Client: The target is a molybdopterin converting factor from Gammaproteobacteria, possibly just one domain of it: MNDDLANITLEANGALIDHLGETAEIAMGPPYTVERVRGVAAERWPAAVGLISQSACARGDALLADDDEVTDGETIVLVPPVSGG

The starting design is a 66-residue minibinder: RAAERLSLAELRAEVLEARSEDFARLYNAFISIAVKYVARKDFSAEEREEIQEIFRLFLRYLRKQR

Folding the sequences together gives this model.
């Protein structure tokens, strides 16, 4: 077990709210990347795996790439596609 | 889909003029492109800045809905 866990707050939008609530916290081990955030979220909310994989991740109003680093205590916004598309 | 192949400049222009029905379609096309291309780093630095601008427009709109 890796004890170097980062605590990340996920801010859900759109249909993700029905799965995660408006916010949820995850704990993740390395690598501390946006890609890992997606993976951990998908494991925790398997019914939302499709929405999570199709979501953009953002820090504030900046879109993140999957290999961007995340830090302990950070809030990452998940922005999924909306219905009808 | 046709929306997934729009240039970034065309997408920005359509987003600024969007009605509610068009907004959902354009937003979904943008998100699909953004997740794929930002994750794969297929864009130039200038294109990434344009993607960031478009994303901020959508995000501000969504936050006004809340």
């Amino acid at each position: 077990m890796n004890d170097d866990l980062a605590n990340i707050t996920l801010e859900a939008n759109g249909a993700l709210i029905d799965h995660l609530g408006e916010t949820a916290e995850i704990a993740m081990g390395p690598p501390y990347t946006v890609e890992r955030v997606r993976g951990v979220a998908a494991e925790r909310w398997p019914a939302a795996v499709g929405l999570i994989s199709q979501s953009a991740c953002a820090r504030g109003d900046a879109l993140l790439a999957d290999d961007d680093e995340v830090t302990d205590g950070e809030t990452i916004v998940l922005v999924p596609p909306v219905s009808g598309g | 889909r046709a929306a997934e192949r729009l240039s970034l400049a065309e997408l920005r222009a359509e987003v600024l003029e969007a009605r509610s029905e068009d907004f959902a379609r354009l937003y979904n096309a943008f998100i699909s492109i953004a997740v794929k291309y930002v994750a794969r780093k297929d864009f130039s630095a200038e294109e990434r800045e344009e993607i960031q601008e478009i994303f901020r427009l959508f995000l501000r709109y969504l936050r006004k809905q809340r």

Where does it sit?

Consultant: Its second and third helices cover a site made mostly of target loops and strands. Binder Y27, N28 and I31 meet the target's V79 to V82 stretch, while binder F55 lies against target A58, D61, A62, L63 and V79. Binder K41 and R60 form salt bridges with target D67 and D61, respectively. All structures and binding effects here are model predictions, not experimental findings.

Client: What does F55V+R60Y do in the first trial?

Consultant: It scores below the starting design, which remains the working design. No reliable bound pose emerges, so the new contacts are unknown. Valine probably fills less of the patch under binder F55, and tyrosine lacks the charge that paired with target D61. Either loss could matter.

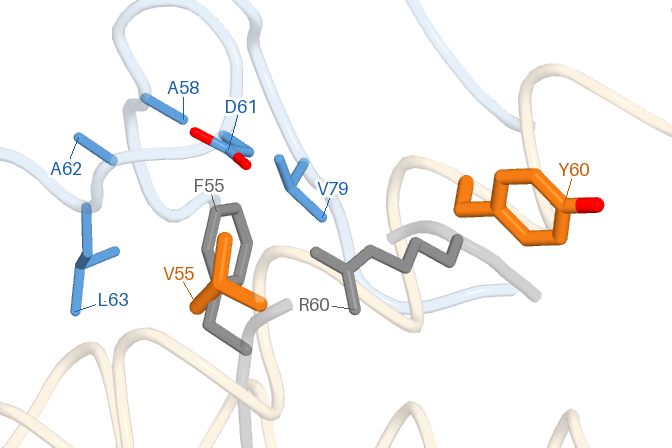
F55V+R60Y near target A58, D61, A62, L63 and V79, with old side chains gray, new ones orange and target residues blue. Each close-up shows one of several predicted models, with close polar atoms joined by dashes; the description keeps to bonds found in a majority of the models.

Client: And V38P+R66E?

Consultant: The pair scores level with the working design and is not kept. In the binder's second helix, proline retains valine's contact with target A65 and adds D66, to no evident benefit. At the binder's tail, neither arginine nor glutamate holds a steady contact.

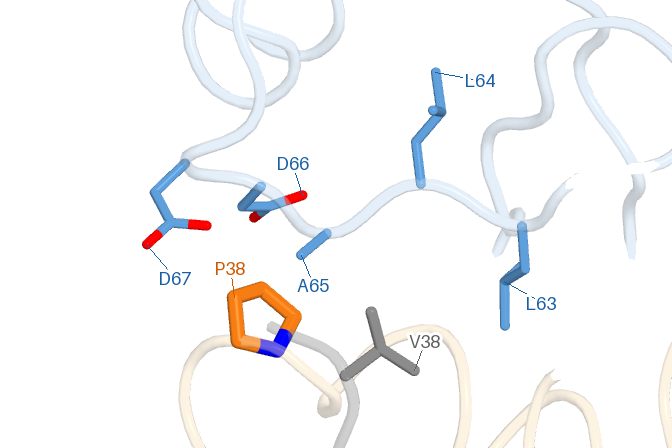
V38P beside target L63, L64, A65, D66 and D67.

Client: How does L11F+I31L fare?

Consultant: It scores above the working design and replaces it. Binder L31 still rests on target P81 and also reaches A56, so leucine's shape may suit this nonpolar spot. Binder Y27 trades packing on target V79 for a hydrogen bond to its backbone, and binder N28 stops packing on target V82. Position 11, in the first helix, has no lasting target contact either way, but the two substitutions' effects cannot be separated.

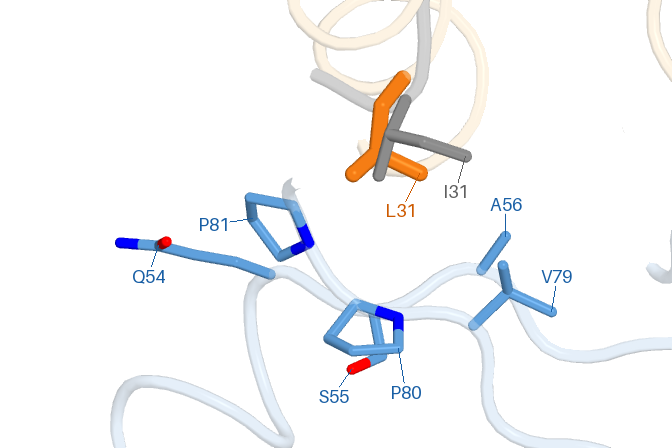
I31L among target Q54, A56, V79, P80 and P81.

Client: What about V35A alone?

Consultant: This scores above the working design and is carried forward. Binder V35 touched target Q54, whereas alanine makes no steady contact. Binder Y27 regains packing on target V79 but loses P80 and P81, and binder L31 loses target A56. The contacts do not explain the gain, though alanine's preference for helices may help.

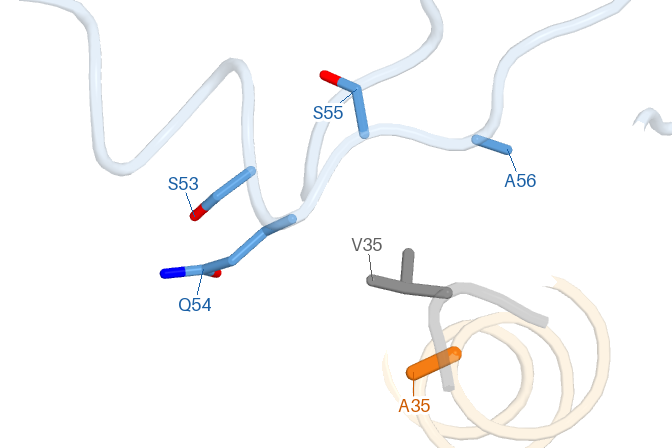
V35A opposite target S53, Q54, S55 and A56.

Client: Next is Y37W+F55R+L59F.

Consultant: That scores far below the working design, with no dependable pose. Before the change, binder Y37 lay along target L63 to A65, F55 covered the patch around target A58 and L63, and L59 touched target D61. Placing a charge on that largely nonpolar patch is plausibly costly, although the two enlarged side chains could also interfere.

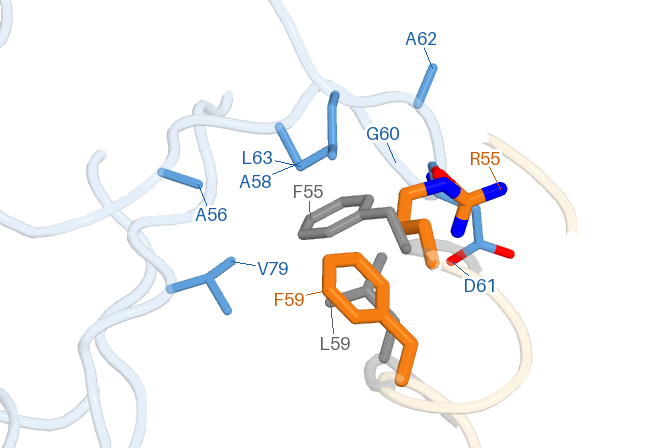
F55R and L59F near target A56, A58, D61, A62, L63 and V79.

Client: Where does V38Q+Q52W land?

Consultant: Below the working design. Binder Q38 keeps the backbone hydrogen bond to target D66, touches A56, and adds hydrogen bonds to target R38 and the L64 backbone. In the third helix, however, W52 retains only packing on target L63, giving up glutamine's contact with A62 and its hydrogen bond to the L63 backbone. That loss may outweigh the additions, or the additions may simply not help.

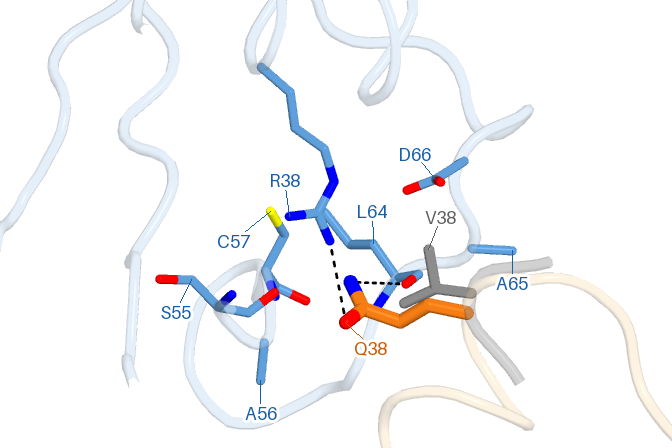
V38Q with target R38, A56, L64, A65 and D66.

Client: What comes of Y27W+Y37M+R56L?

Consultant: The working design stays, as this scores below it. Binder W27 adds target A56 to V79 and V82, and its hydrogen bond moves from the V79 backbone to that of P80. Binder L56 touches target D61 as arginine did, but without a complementary charge. M37 loses tyrosine's whole contact with target L63 to A65, and binder V38 loses its backbone bond to target D66. Despite some new contacts elsewhere, loosening along that loop is a plausible cause.

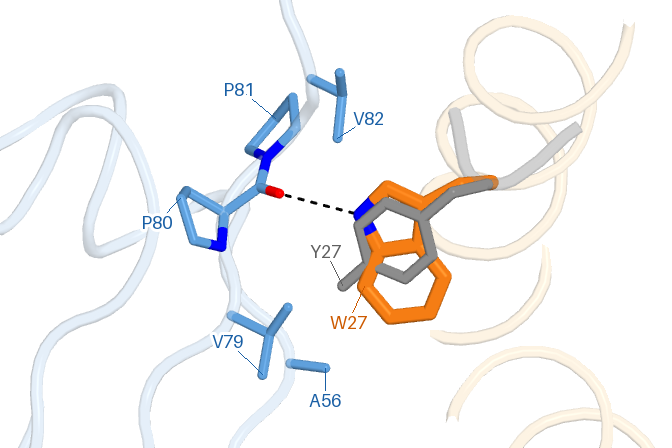
Y27W against target A56, V79, P80, P81 and V82.

Client: And Y37F+V38S+R40K?

Consultant: This trial also scores below the working design. Binder F37 preserves the packing on target L63 to A65, and S38 adds a hydrogen bond to the target's L64 backbone. In the following binder loop, K40 loses arginine's salt bridge with target D67, perhaps because lysine is shorter and has fewer ways to pair. Still, both polar replacements at binder position 38 appear in losing trials, so serine may share the blame.

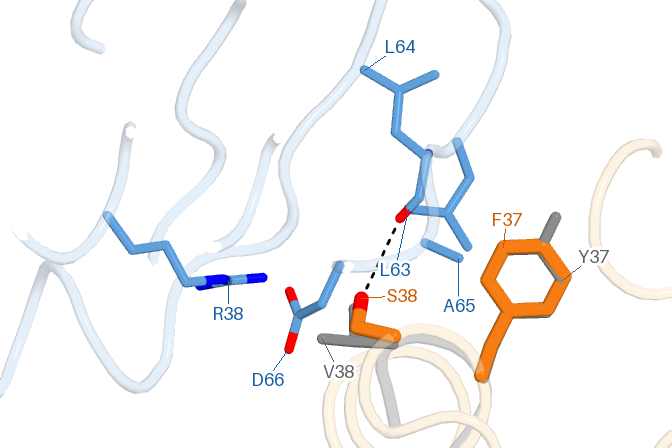
V38S and Y37F alongside target R38, L63, L64, A65 and D66.

Client: What happens with Y27L+V38A?

Consultant: It scores above the working design and takes over. Binder L27 packs on target V79, without tyrosine's hydrogen bond or its V82 contact. Binder A38 sheds valine's packing on target D66 but keeps the bond between backbones, which needs no side chain. Meanwhile, binder L31 and A34 gain target A56 and L63, respectively, while F55 loses A56. Smaller side chains may let the second helix settle better, though neither substitution is tested alone.

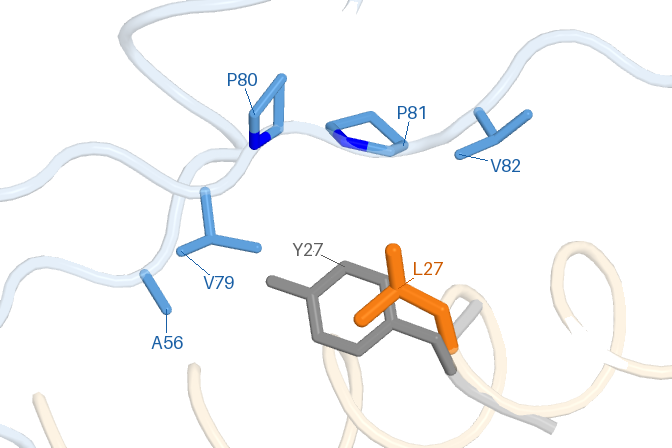
Y27L near target A56, V79, P80, P81 and V82.

Client: Does A13E+K36E+Q65R change anything?

Consultant: It roughly ties with the working design and is set aside. These positions, one in each binder helix, have no steady target contact before or after, which probably explains their tolerance of new charges.

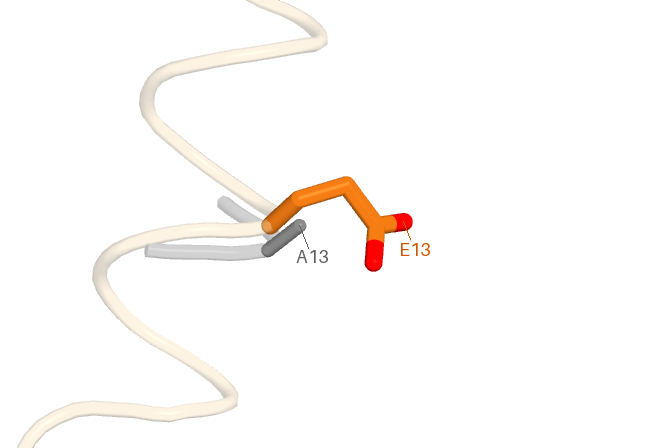
A13E, with no target residue close enough to be drawn.

Client: How about L27A+L62M?

Consultant: The result scores below the working design. Binder A27 only grazes target V82 and no longer packs on V79, while M62, in the third helix, touches V79 as leucine did. The likely cost is lost nonpolar cover at position 27, although methionine's flexibility may contribute.

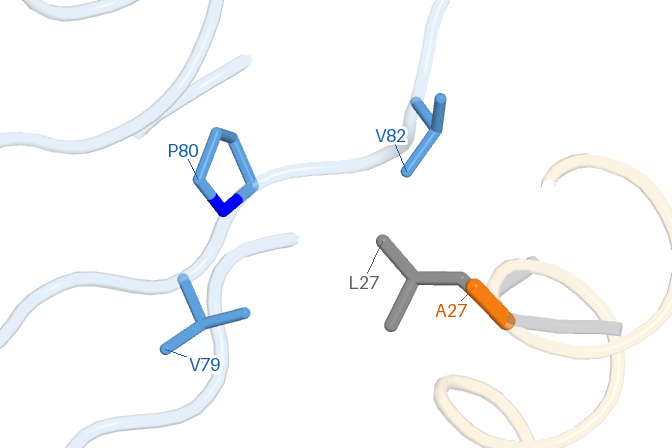
L27A facing target V79, P80 and V82.

Client: And F55W by itself?

Consultant: Tryptophan scores below phenylalanine. It still contacts target A58, A62, L63 and V79, but loses D61. Here the drop belongs to one substitution. Together with the valine and arginine trials, it suggests that this patch suits a nonpolar ring of phenylalanine's size.

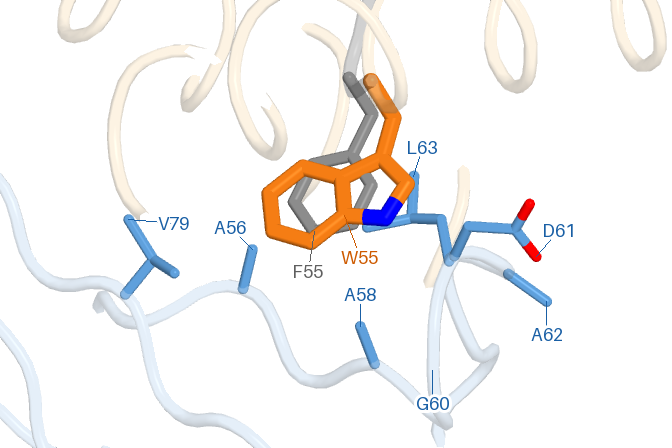
F55W over target A58, D61, A62, L63 and V79.

Client: What is the outcome of E14R+D22E+D42P?

Consultant: It scores above the working design and becomes the new one. None of these positions, in the binder's first helix, second helix and a loop, holds a steady target contact before or after. A salt bridge does appear between binder R63 and target E11. The effect seems indirect, perhaps through a stiffer loop or more positive charge toward an acidic target.

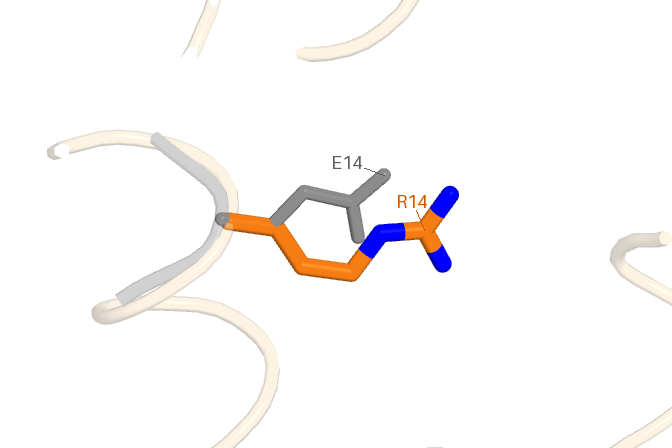
E14R, with no target residue near enough to show.

Client: Then K41A+F58L?

Consultant: The pair scores about even with the working design and is not adopted. Binder K41 no longer has its initial salt bridge, and neither it nor F58, in the third helix, steadily touches the target. Nor do their replacements. Binder R66 loses hydrogen bonds to target N13 and the A12 backbone, apparently at little cost.

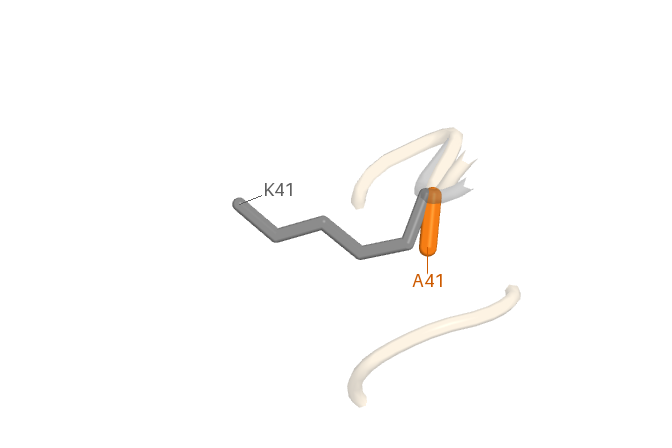
K41A, without any target residue in drawing range.

Client: What does Y61V do?

Consultant: It scores below the working design. Neither side chain at this third-helix position has a steady target contact, so the interface offers no explanation. Valine favors helices poorly, and tyrosine may support the binder's own fold.

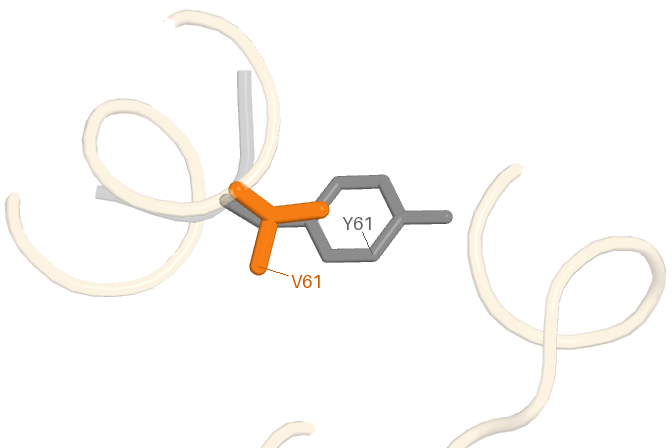
Y61V, with no target residue close enough to appear.

Client: And A24W?

Consultant: That scores below the working design too. Early in the binder's second helix, tryptophan packs on target V82 just as alanine did, and elsewhere binder R63 gains a hydrogen bond to the target's G60 backbone. The contacts leave the drop unexplained, but the large ring finds no additional partner and may fit awkwardly.

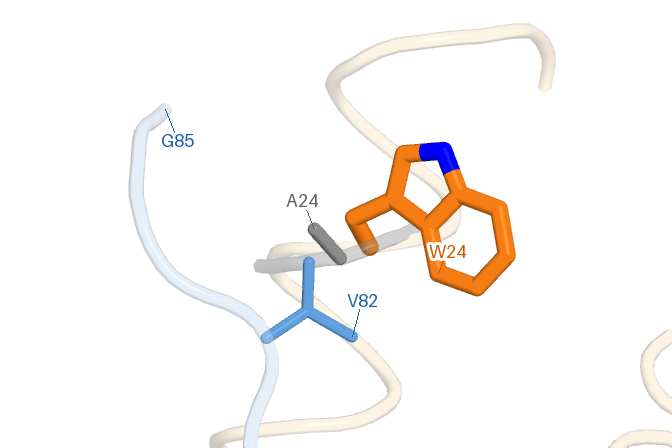
A24W next to target V82 and G85.

Client: Which design is best overall?

Consultant: The one carrying L11F+E14R+D22E+Y27L+I31L+V35A+V38A+D42P. It scores far above the start and has a confidently predicted interface. Its sequence is: RAAERLSLAEFRARVLEARSEEFARLLNAFLSIAAKYAARKPFSAEEREEIQEIFRLFLRYLRKQR

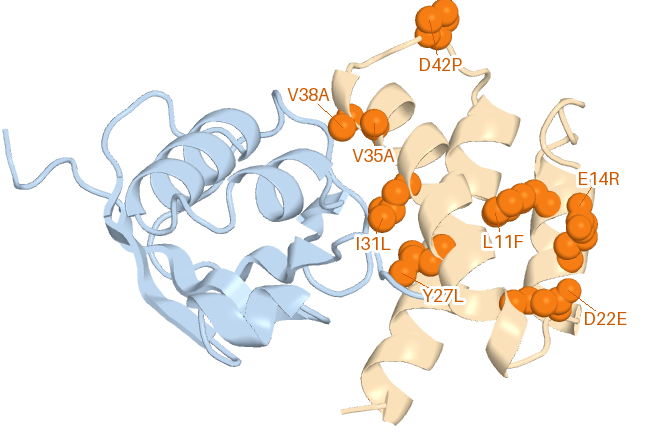
The whole final complex, with the target pale blue, the binder pale orange and side chains that differ from the start as orange spheres.

Client: So what does this target want from a binder?

Consultant: The predictions favor a well-fitted nonpolar center. That means phenylalanine at binder position 55, over target A58, A62, L63 and V79, with leucines at 27 and 62 on target V79 and at 31 on target A56, P80 and P81. They also favor alanine at binder positions 24, 35 and 38, the last bonding through its backbone to target D66.

Around that center, the preferred design keeps binder Y37 on target L63 and L64, and hydrogen bonds from binder N28 and Q52 to the backbones of target V82 and L63, respectively. Arginines meet the acidic rim, with binder R40 pairing with target D67 and D68, and binder R63 and R66 with target E11. Many of these preferences rest on combined substitutions or modelled contacts alone.

The clearest things to avoid are tryptophan at binder position 24 or 55 and valine at 61. More tentatively, the predictions disfavor a small or charged residue at 55, alanine at 27, polar side chains at 38, and replacing Q52 or R40. Extra bulk or hydrogen bonds do not by themselves improve predicted binding.